Substitutions in an antibody against a PaaI family thioesterase

The starting design is an antibody Fv that holds the N-terminus of its target, a PaaI family thioesterase from Actinomycetes, between its heavy and light chains. Every structure and effect described here is computed rather than measured.

Target sequence: MTGTTSKVEQSLGPYVEHLGLQFEQVSPDRVIAGWSVRGDLLQPHGILHGGVHCAVVESVASVAADCWLGDRGMVVGVSNATDFFLPATAANGRLTSTALPVHRGATHQVWVVETVDAVGSLVARGQVRLQNLR

Starting design: VH: EVQLVQSGAEVKKPGESLKISCKGSGYTVTFREAHWVRQAPGQRLEWMGSIYISSGIPAYNQKFKDRFVFSLDTSVSTAYLQISSLKAEDTAVYYCAREDENLREYWGQGTTVTVSS VL: DIQMTQSPSSVSASVGDRVTITCSASQGKYVSINWYQQKPGKAPKLLIYHTDKLASGVPSRFSGSGSGTDFTLTISSLQPEDFATYYCQYVFYEPLTFGGGTKLEIK

Folding the sequences together gives this model.
């Protein structure tokens, strides 16, 4: 429906907008976002900067945690551990990052985010711990 | 002119399956998402879910995550809704809708499905 | 899941009247809504997106407003072609829930 995913994207501010995330699903139990490797996201040797993976993982997990928490409060990330399994370039096509819950409690949440390339190869995986704030 | 044309009305018995098509034509813009919306007789519109055109990844409303499958054939600009194990409560008009990259929204004419013994 | 409650469920009005339809959300965090018009036997038509933005080709007599949990669609001067059912829809986090509808009838 018109404007749904673009409104979520706009709510995340200019840094996340720069990452180029396009949200495909935003629900309490799963968040899916697509994005692509671009020249301004590369590290000096021509593959995607590992910090971009961390930023995408953080952003997708934060949207998921916020969606689940709803009116009960706000969330803030407190830990991000992201592993990089494959180098990524524009040749990997569209990357898909999917957040799934591990723990959703009264005071904190843990989400896992996996990023796959256009053929389904696992490129990166992160776990984010978030604090629920009242 | 952009048009979304859905497959024709269906009359089915409980337990059968069907597949509704939604074909786009006459457009020069890229669609971003395709959505499915149901309306039972005299009832409100229900959002069933969506499928992102570039990835083919579906997202379902929890109410419709069983028995309902969204798919795409981008080579013929067609989105599909498959319903299995039909029930009488599936009697409704099924709409497809698409949003282009310029935030314009297009609707198919609807497909009437009647499930009766 | 967010619920959208529309009121009134129906309204009778005359050509030229100002008509206001309301939609209330069950929660107030990040609420953005669309408004749709539906005529009998036809697909819905988008009127308003992102709460207050007029969709392409929609007459300026239609306007949307609201914040928090309370939203309105206003028709400033009702025309004969405006007799239809109107739906609001939550359009931020999934599921993208529709309201129950408001039927606008000629008096």
């Amino acid at each position: 429906m018109t404007g749904t995913t673009s409104k979520v994207e706009q709510s995340l501010g200019p840094y996340v907008e720069h990452l180029g995330l396009q949200f495909e699903q935003v629900s309490p139990d799963r968040v899916i976002a697509g994005w692509s490797v671009r020249g301004d996201l590369l590290q000096p040797h021509g593959i995607l900067h590992g910090g971009v993976h961390c930023a995408v993982v953080e952003s997708v997990a934060s949207v998921a945690a916020d969606c689940w928490l709803g009116d009960r409060g706000m969330v803030v990330g407190v830990s991000n551990a992201t592993d990089f399994f494959l180098p990524a370039t524009a040749a990997n096509g569209r990357l898909t990052s999917t957040a799934l819950p591990v723990h959703r409690g009264a005071t904190h949440q843990v989400w896992v985010v996996e990023t796959v390339d256009a053929v389904g190869s696992l490129v990166a995986r992160g776990q984010v711990r978030l604090q629920n704030l009242r | 002119e952009v048009q979304l044309v859905q497959s024709g009305a269906e009359v089915k018995k409980p337990g059968e399956s069907l597949k509704i098509s939604c074909k786009g034509s006459g457009y020069t813009v890229t669609f971003r998402e395709a959505h499915w919306v149901r309306q039972a007789p005299g009832q409100r519109l229900e959002w069933m879910g969506s499928i992102y055109i570039s990835s083919g990844i579906p997202a379902y409303n929890q109410k419709f995550k069983d028995r309902f499958v969204f798919s795409l054939d981008t080579s013929v600009s067609t989105a599909y809704l498959q319903i299995s194990s039909l029930k009488a409560e599936d009697t409704a008009v099924y709409y497809c809708a698409r949003e282009d990259e310029n935030l314009r929204e297009y609707w198919g004419q609807g497909t009437t499905v009647t499930v009766s013994s | 899941d967010i619920q959208m409650t529309q009121s009134p469920s129906s309204v009778s009005a005359s050509v030229g009247d100002r008509v206001t339809i309301t939609c209330s959300a069950s929660q107030g965090k990040y609420v953005s809504i669309n408004w749709y018009q539906q005529k009998p036997g036809k697909a819905p038509k988008l009127l308003i997106y992102h709460t207050d933005k007029l969709a392409s080709g929609v007459p300026s007599r239609f306007s949307g407003s609201g914040s928090g949990t309370d939203f309105t669609l206003t028709i400033s001067s009702l025309q004969p072609e405006d007799f239809a059912t109107y739906y609001c829809q939550y359009v931020f986090y999934e599921p993208l829930t529709f309201g129950g509808g408001t039927k606008l009838e000629i008096k």

Numbering runs sequentially along each chain. Both antibody chains surround target Met1 and Thr2, and both touch the helix just beyond. Heavy-chain CDR-H2 lies against the target strand carrying Glu24 and Gln25, while light-chain CDR-L1 reaches target Asp66 and the loop around Asp71. Each trial modifies the best design so far, the incumbent, and is compared with it.

The first trial pairs heavy-chain p.Ser50His in CDR-H2 with light-chain p.Val31Ser in CDR-L1. Neither original residue touches the target steadily. The predicted change in binding is a large increase, and both substitutions are carried forward. Heavy-chain His50 just reaches target Glu24 and Gln25, while light-chain Ser31 has no lasting contact. Histidine may fill space beside the strand, but such faint contacts hardly explain the gain, and neither substitution can claim it alone.

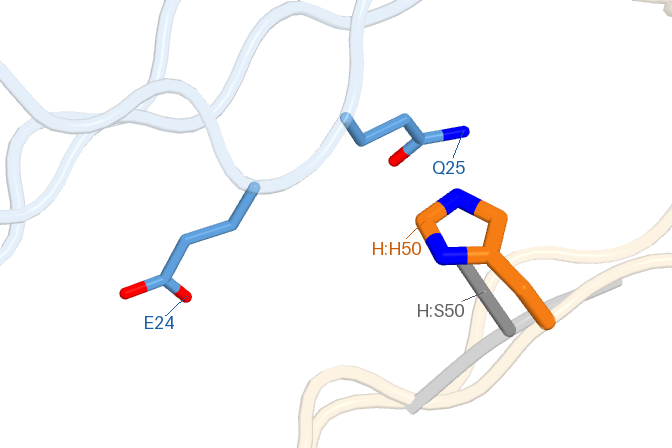
Heavy-chain p.Ser50His beside target Glu24 and Gln25, with the old side chain gray, the new one orange and target residues blue. Dashes in these pictures mark polar contacts in a single prediction; the discussion ignores those that don't recur across predictions.

Heavy-chain p.Leu103Glu puts a charge in CDR-H3, where leucine grazes target Thr2, Gly3 and Ser6. In this variant, the predicted interaction is preserved, and the incumbent stays. Glutamate brushes the same residues plus target Gln10, suggesting a position too loosely engaged for charge to matter much.

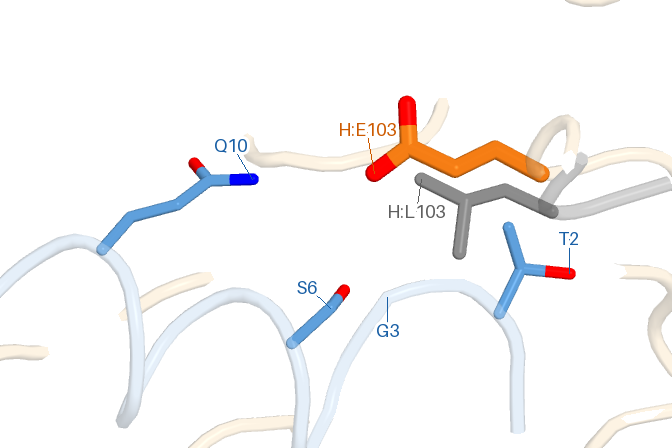
Heavy-chain p.Leu103Glu with target Thr2, Gly3, Ser6 and Gln10.

Light-chain p.Tyr93Leu replaces a CDR-L3 tyrosine that rests against target Val8, Val26 and Cys67 and hydrogen-bonds to target Asp66. When it is modeled, the complex is greatly destabilized. No reliable binding pose emerges, so although leucine may fit this spot poorly, the cause stays open.

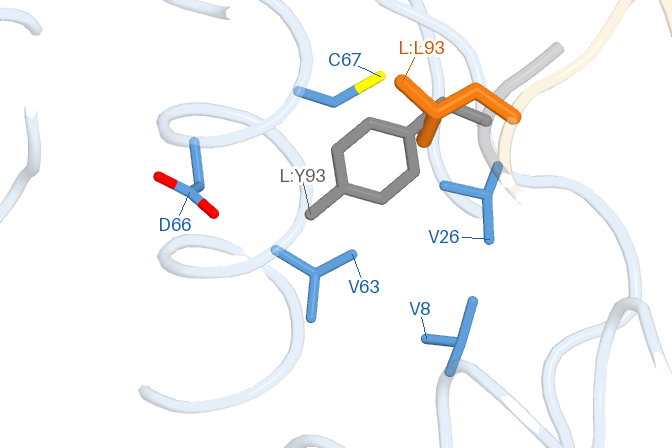
Light-chain p.Tyr93Leu with target Val8, Val26, Asp66 and Cys67.

Heavy-chain p.Glu105Asp shortens a CDR-H3 residue that hydrogen-bonds to both the backbone and side chain of target Thr2. If tested, it is expected to come out level with the incumbent, which stays. Aspartate keeps a bond to target Thr2 and gains one to the target Met1 backbone, while heavy-chain His35 loses its own. The exchange seems roughly even.

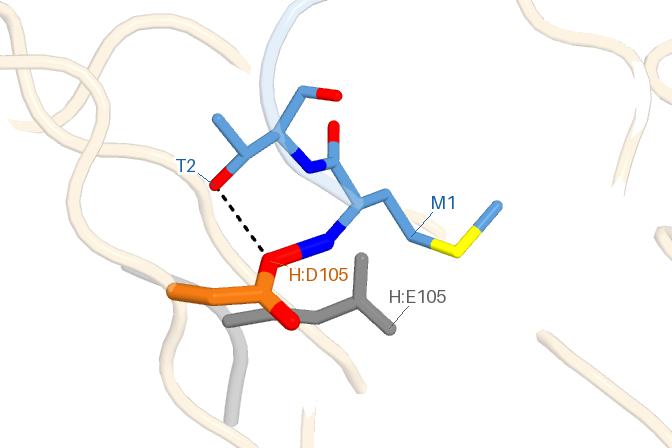
Heavy-chain p.Glu105Asp with target Met1 and Thr2.

Light-chain p.His50Arg and p.Leu96Gly come together. The histidine bonds to the backbone of target Gly3 and lies against target Lys7, and the leucine contacts target Met1 and Thr4. Predicted binding is far worse than the incumbent's, with no dependable pose. Arginine might repel the nearby lysine, and glycine might leave a cavity beside the methionine, but their effects cannot be separated.

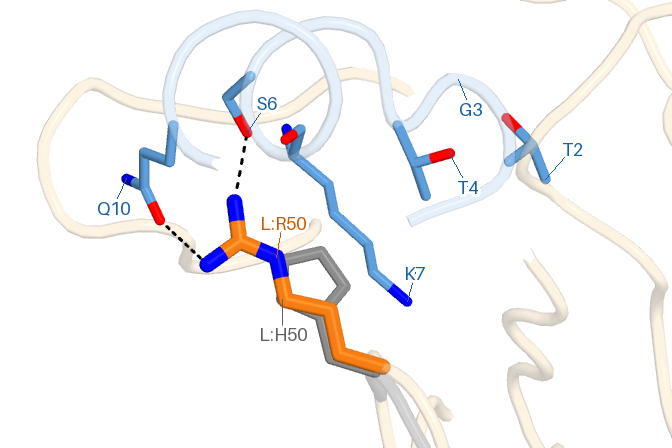
Light-chain p.His50Arg with target Gly3, Lys7 and their neighbors.

The next trial combines heavy-chain p.Glu105Ser with light-chain p.Tyr49His, a framework substitution. Both original residues touch target Thr2, the glutamate also through hydrogen bonds. The computed effect is a large decrease in binding, and the complex has no well-defined arrangement. Shrinking two neighbors of that threonine may loosen its enclosure, though either substitution could be responsible.

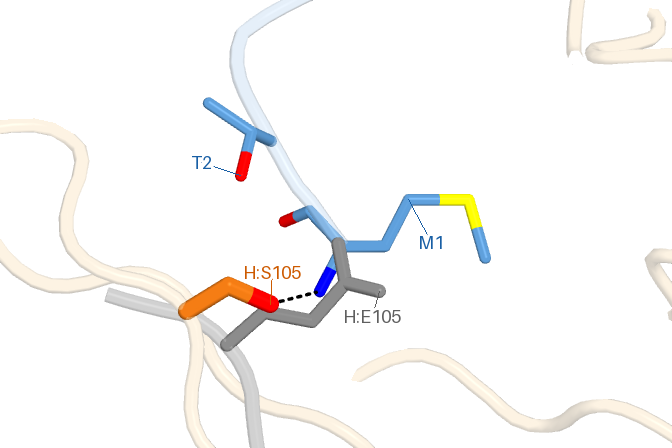
Heavy-chain p.Glu105Ser with target Met1 and Thr2.

Light-chain p.Ser31Val restores the starting valine, alongside light-chain p.Thr51Asp in CDR-L2. Neither outgoing residue has a stable target contact. In this variant, the modeled interaction is greatly weakened. The valine still makes no steady contact, and the aspartate only skims target Lys7. Contacts do not explain the loss; a change in loop shape from either substitution is possible.

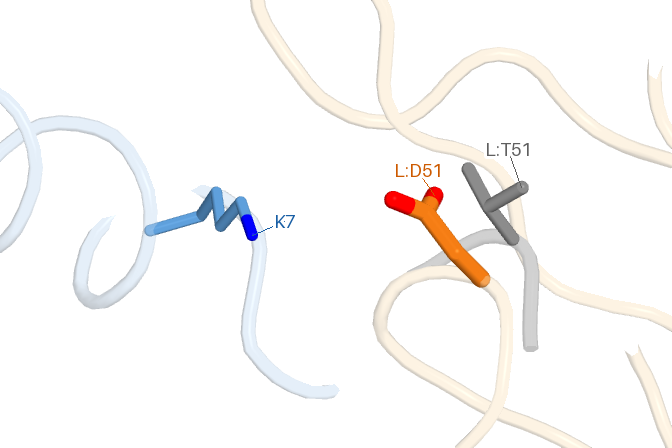
Light-chain p.Thr51Asp with target Lys7.

Heavy-chain p.Leu103Val trims the leucine that brushes target Thr2, Gly3 and Ser6. When it is modeled, the complex is essentially unaffected, so the incumbent stands. Valine settles against target Thr2 without evident benefit, again suggesting a permissive position.

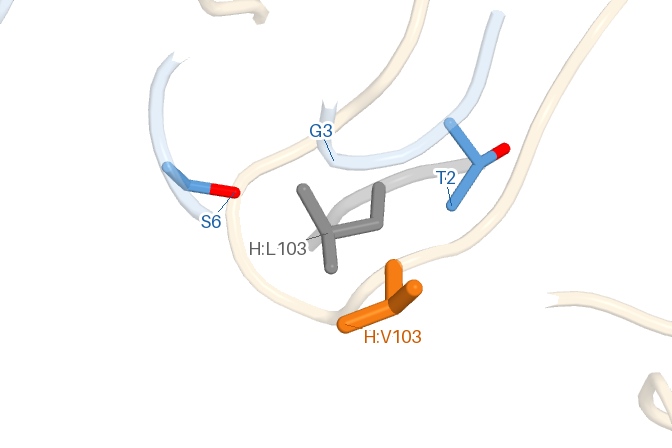
Heavy-chain p.Leu103Val with target Thr2, Gly3 and Ser6.

Light-chain p.Tyr93Asn puts a small amide in place of the ring that touches target Val8, Val26 and Cys67 and bonds to target Asp66. It is predicted to finish far behind the incumbent. No convincing pose is found. Asparagine may be a poor match for this largely nonpolar patch, though no contacts are available to confirm that.

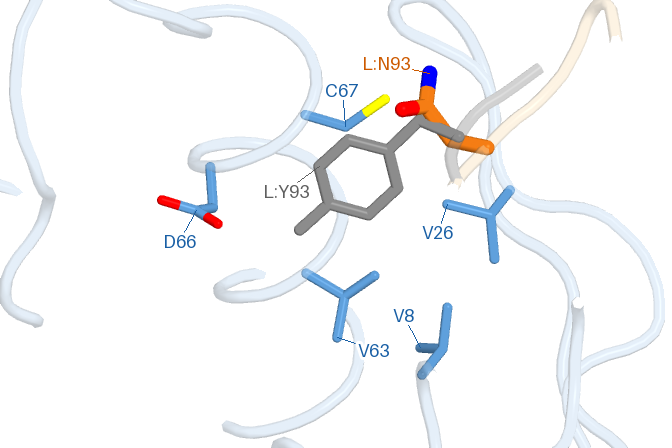
Light-chain p.Tyr93Asn with target Val8, Val26, Asp66 and Cys67.

Light-chain p.Phe92Gln and p.Tyr93Arg remove that same tyrosine and the adjacent phenylalanine, which covers target Lys7, Val8 and Ser11. Expected binding is much worse than the incumbent's, again without a trustworthy pose. Two polar side chains probably cover target Val8 poorly, but the blame cannot be divided.

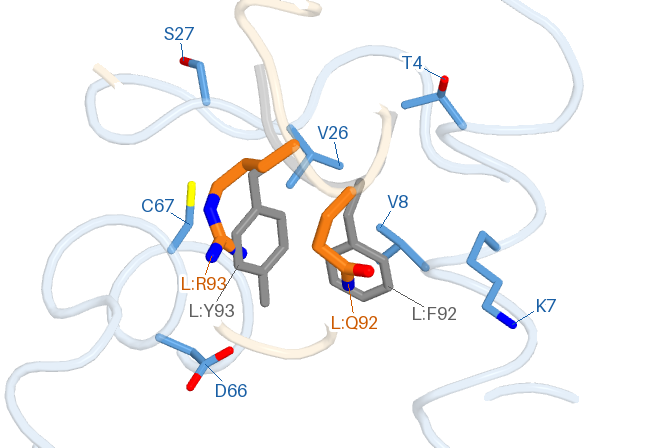
Light-chain p.Phe92Gln and p.Tyr93Arg, laid onto the earlier design's pose, with target Lys7, Val8, Val26, Asp66 and Cys67.

Heavy-chain p.Ser54Glu lengthens a CDR-H2 residue that scarcely reaches target Arg94. The predicted change is an increase in binding, and this variant becomes the incumbent. Glutamate lies against the arginine and forms a salt bridge with it. Added reach and opposite charge likely turn a glancing contact into a useful one.

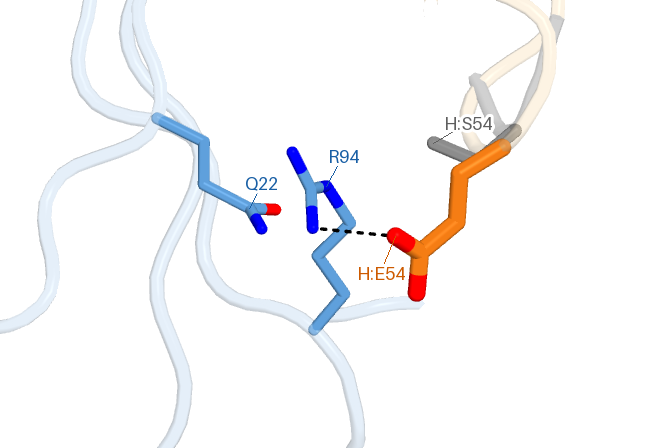
Heavy-chain p.Ser54Glu with target Gln22 and Arg94.

Heavy-chain p.Leu103Glu is tried on this new incumbent, whose leucine still only skims target Thr2, Gly3 and Ser6. The computed interaction is preserved, and the substitution is not kept. Glutamate now rests on target Thr2 but forms no salt bridge, which may be why its charge adds nothing.

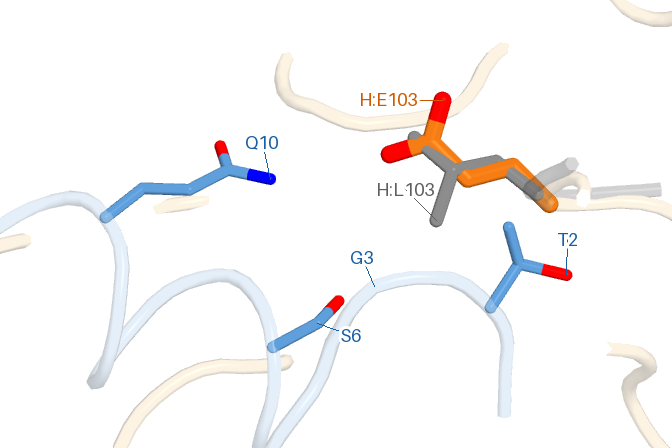
Heavy-chain p.Leu103Glu with target Thr2, Gly3, Ser6 and Gln10.

Heavy-chain p.Glu105Asp also returns, shortening the glutamate bonded to target Thr2. When it is modeled, the complex is about as stable as before, and the incumbent remains. Aspartate bonds to the backbones of target Met1 and Thr2, so the shorter acid appears to serve equally well.

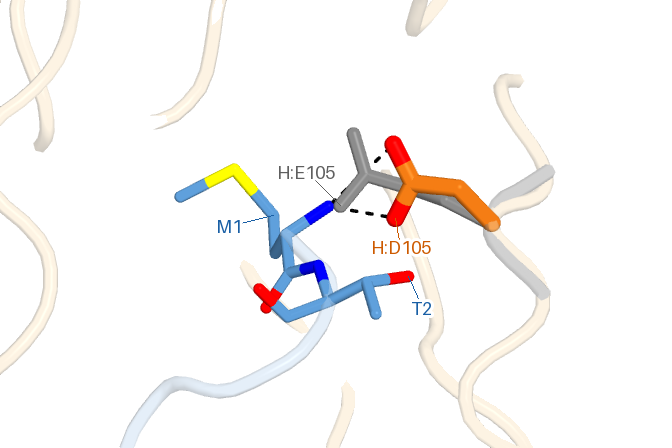
Heavy-chain p.Glu105Asp with target Met1 and Thr2.

Light-chain p.Tyr93Ile replaces the tyrosine spanning target Val8, Val26, Asp66 and Cys67. If tested, it is expected to draw level with the incumbent, and it is not adopted. Isoleucine contacts target Pro28 and Cys67 and makes no bond to target Asp66. New hydrogen bonds from light-chain Val91 to target Thr4 and light-chain Glu94 to target Gln25 may compensate.

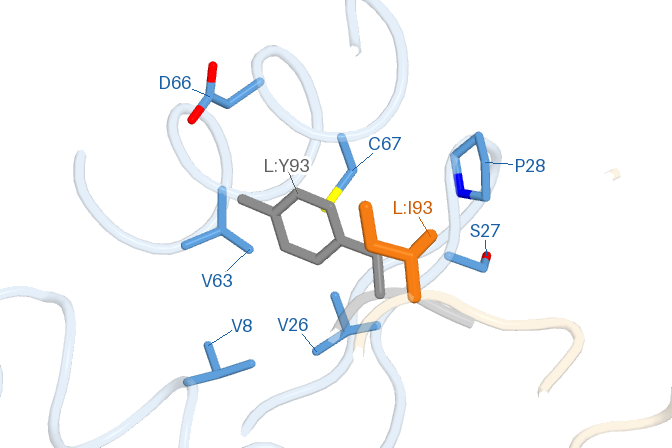
Light-chain p.Tyr93Ile with target Val26, Pro28, Asp66 and Cys67.

Heavy-chain p.Glu105Met removes the carboxylate that bonds to target Thr2. Predicted binding roughly equals the incumbent's, so nothing is carried forward. Methionine only grazes target Thr4 and Thr5, while heavy-chain His35 takes over bonding to target Thr5 from heavy-chain Arg32 and Glu33. The contacts seem able to reorganize, making the acid dispensable here.

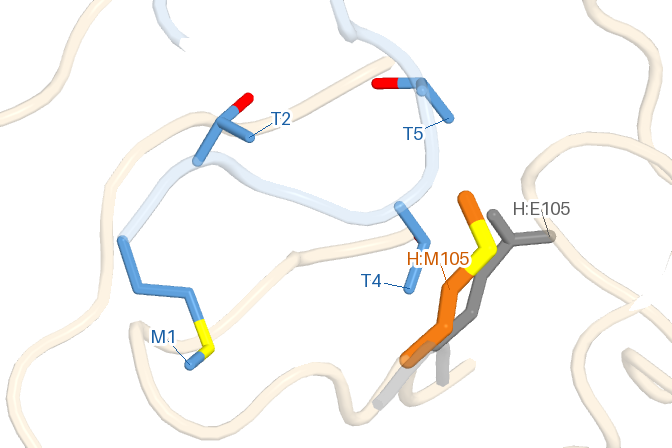
Heavy-chain p.Glu105Met with target Met1, Thr2, Thr4 and Thr5.

Light-chain p.Tyr93Thr puts a small residue in place of the ring that reaches from target Val8 to Asp66. No real change in binding is predicted, and the incumbent holds. Threonine touches target Val26 and Cys67, and the same two neighboring hydrogen bonds appear as with isoleucine. Both residues branch at the beta carbon, which might suit this loop. However, leucine and asparagine were tried before heavy-chain Glu54 arrived, so the background could also explain the difference.

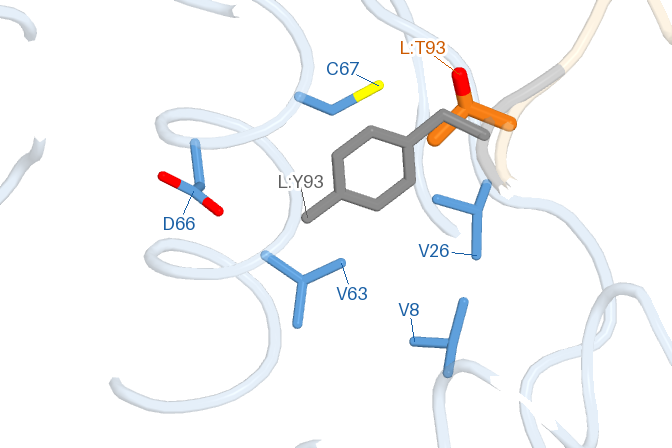
Light-chain p.Tyr93Thr with target Val8, Val26, Asp66 and Cys67.

Heavy-chain p.Glu33His changes a CDR-H1 residue that hydrogen-bonds to target Thr5. In this variant, the predicted interaction is strengthened, and it becomes the incumbent. Histidine rests against target Thr5 and bonds to the backbone of target Glu24, while heavy-chain Arg32 trades its bond to target Thr5 for the backbone of target Phe23. Gripping both helix and strand probably helps, as may removing an acid near target Glu24.

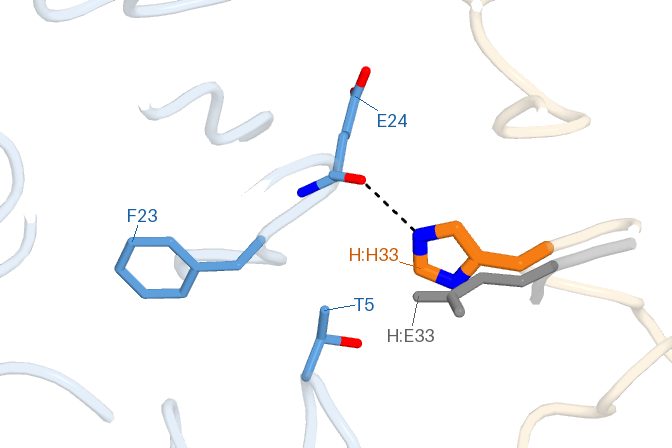
Heavy-chain p.Glu33His with target Thr5, Phe23 and Glu24.

That variant is the best design overall, carrying heavy-chain p.Glu33His, p.Ser50His and p.Ser54Glu and light-chain p.Val31Ser. Its interface is confidently modeled, and its predicted binding is far better than the starting design's.

Final design: VH: EVQLVQSGAEVKKPGESLKISCKGSGYTVTFRHAHWVRQAPGQRLEWMGHIYIESGIPAYNQKFKDRFVFSLDTSVSTAYLQISSLKAEDTAVYYCAREDENLREYWGQGTTVTVSS VL: DIQMTQSPSSVSASVGDRVTITCSASQGKYSSINWYQQKPGKAPKLLIYHTDKLASGVPSRFSGSGSGTDFTLTISSLQPEDFATYYCQYVFYEPLTFGGGTKLEIK

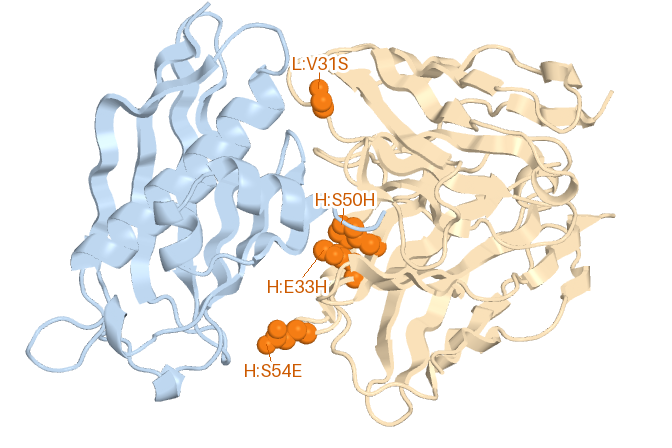
The final complex, with the target pale blue, the antibody pale orange and side chains that differ from the start as orange spheres.

For this target, the predictions favor an enclosed N-terminus, with heavy-chain Trp107 and light-chain Leu96 against target Met1, and light-chain Asn34 and His50 bonding to the backbone that follows. They favor an acid at heavy-chain position 54 for target Arg94, histidine at heavy-chain 33 to bridge helix and strand, and heavy-chain His50 together with light-chain Ser31. The modeled interface also retains salt bridges from heavy-chain Arg32 to target Glu9 and light-chain Lys29 to target Asp66, though no trial tests them.

The aromatic pair at light-chain 92 and 93 is the safest modeled cover for target Val8 and its surroundings, with isoleucine or threonine tolerated at 93 in the later background. Heavy-chain 103 and 105 accept varied single substitutions without predicted gain. The predictions discourage leucine or asparagine at light-chain 93, polar replacements for both aromatics, and shrinking heavy-chain Glu105 and light-chain Tyr49 together. They also weigh against the light-chain pairings of Arg50 with Gly96 and Val31 with Asp51.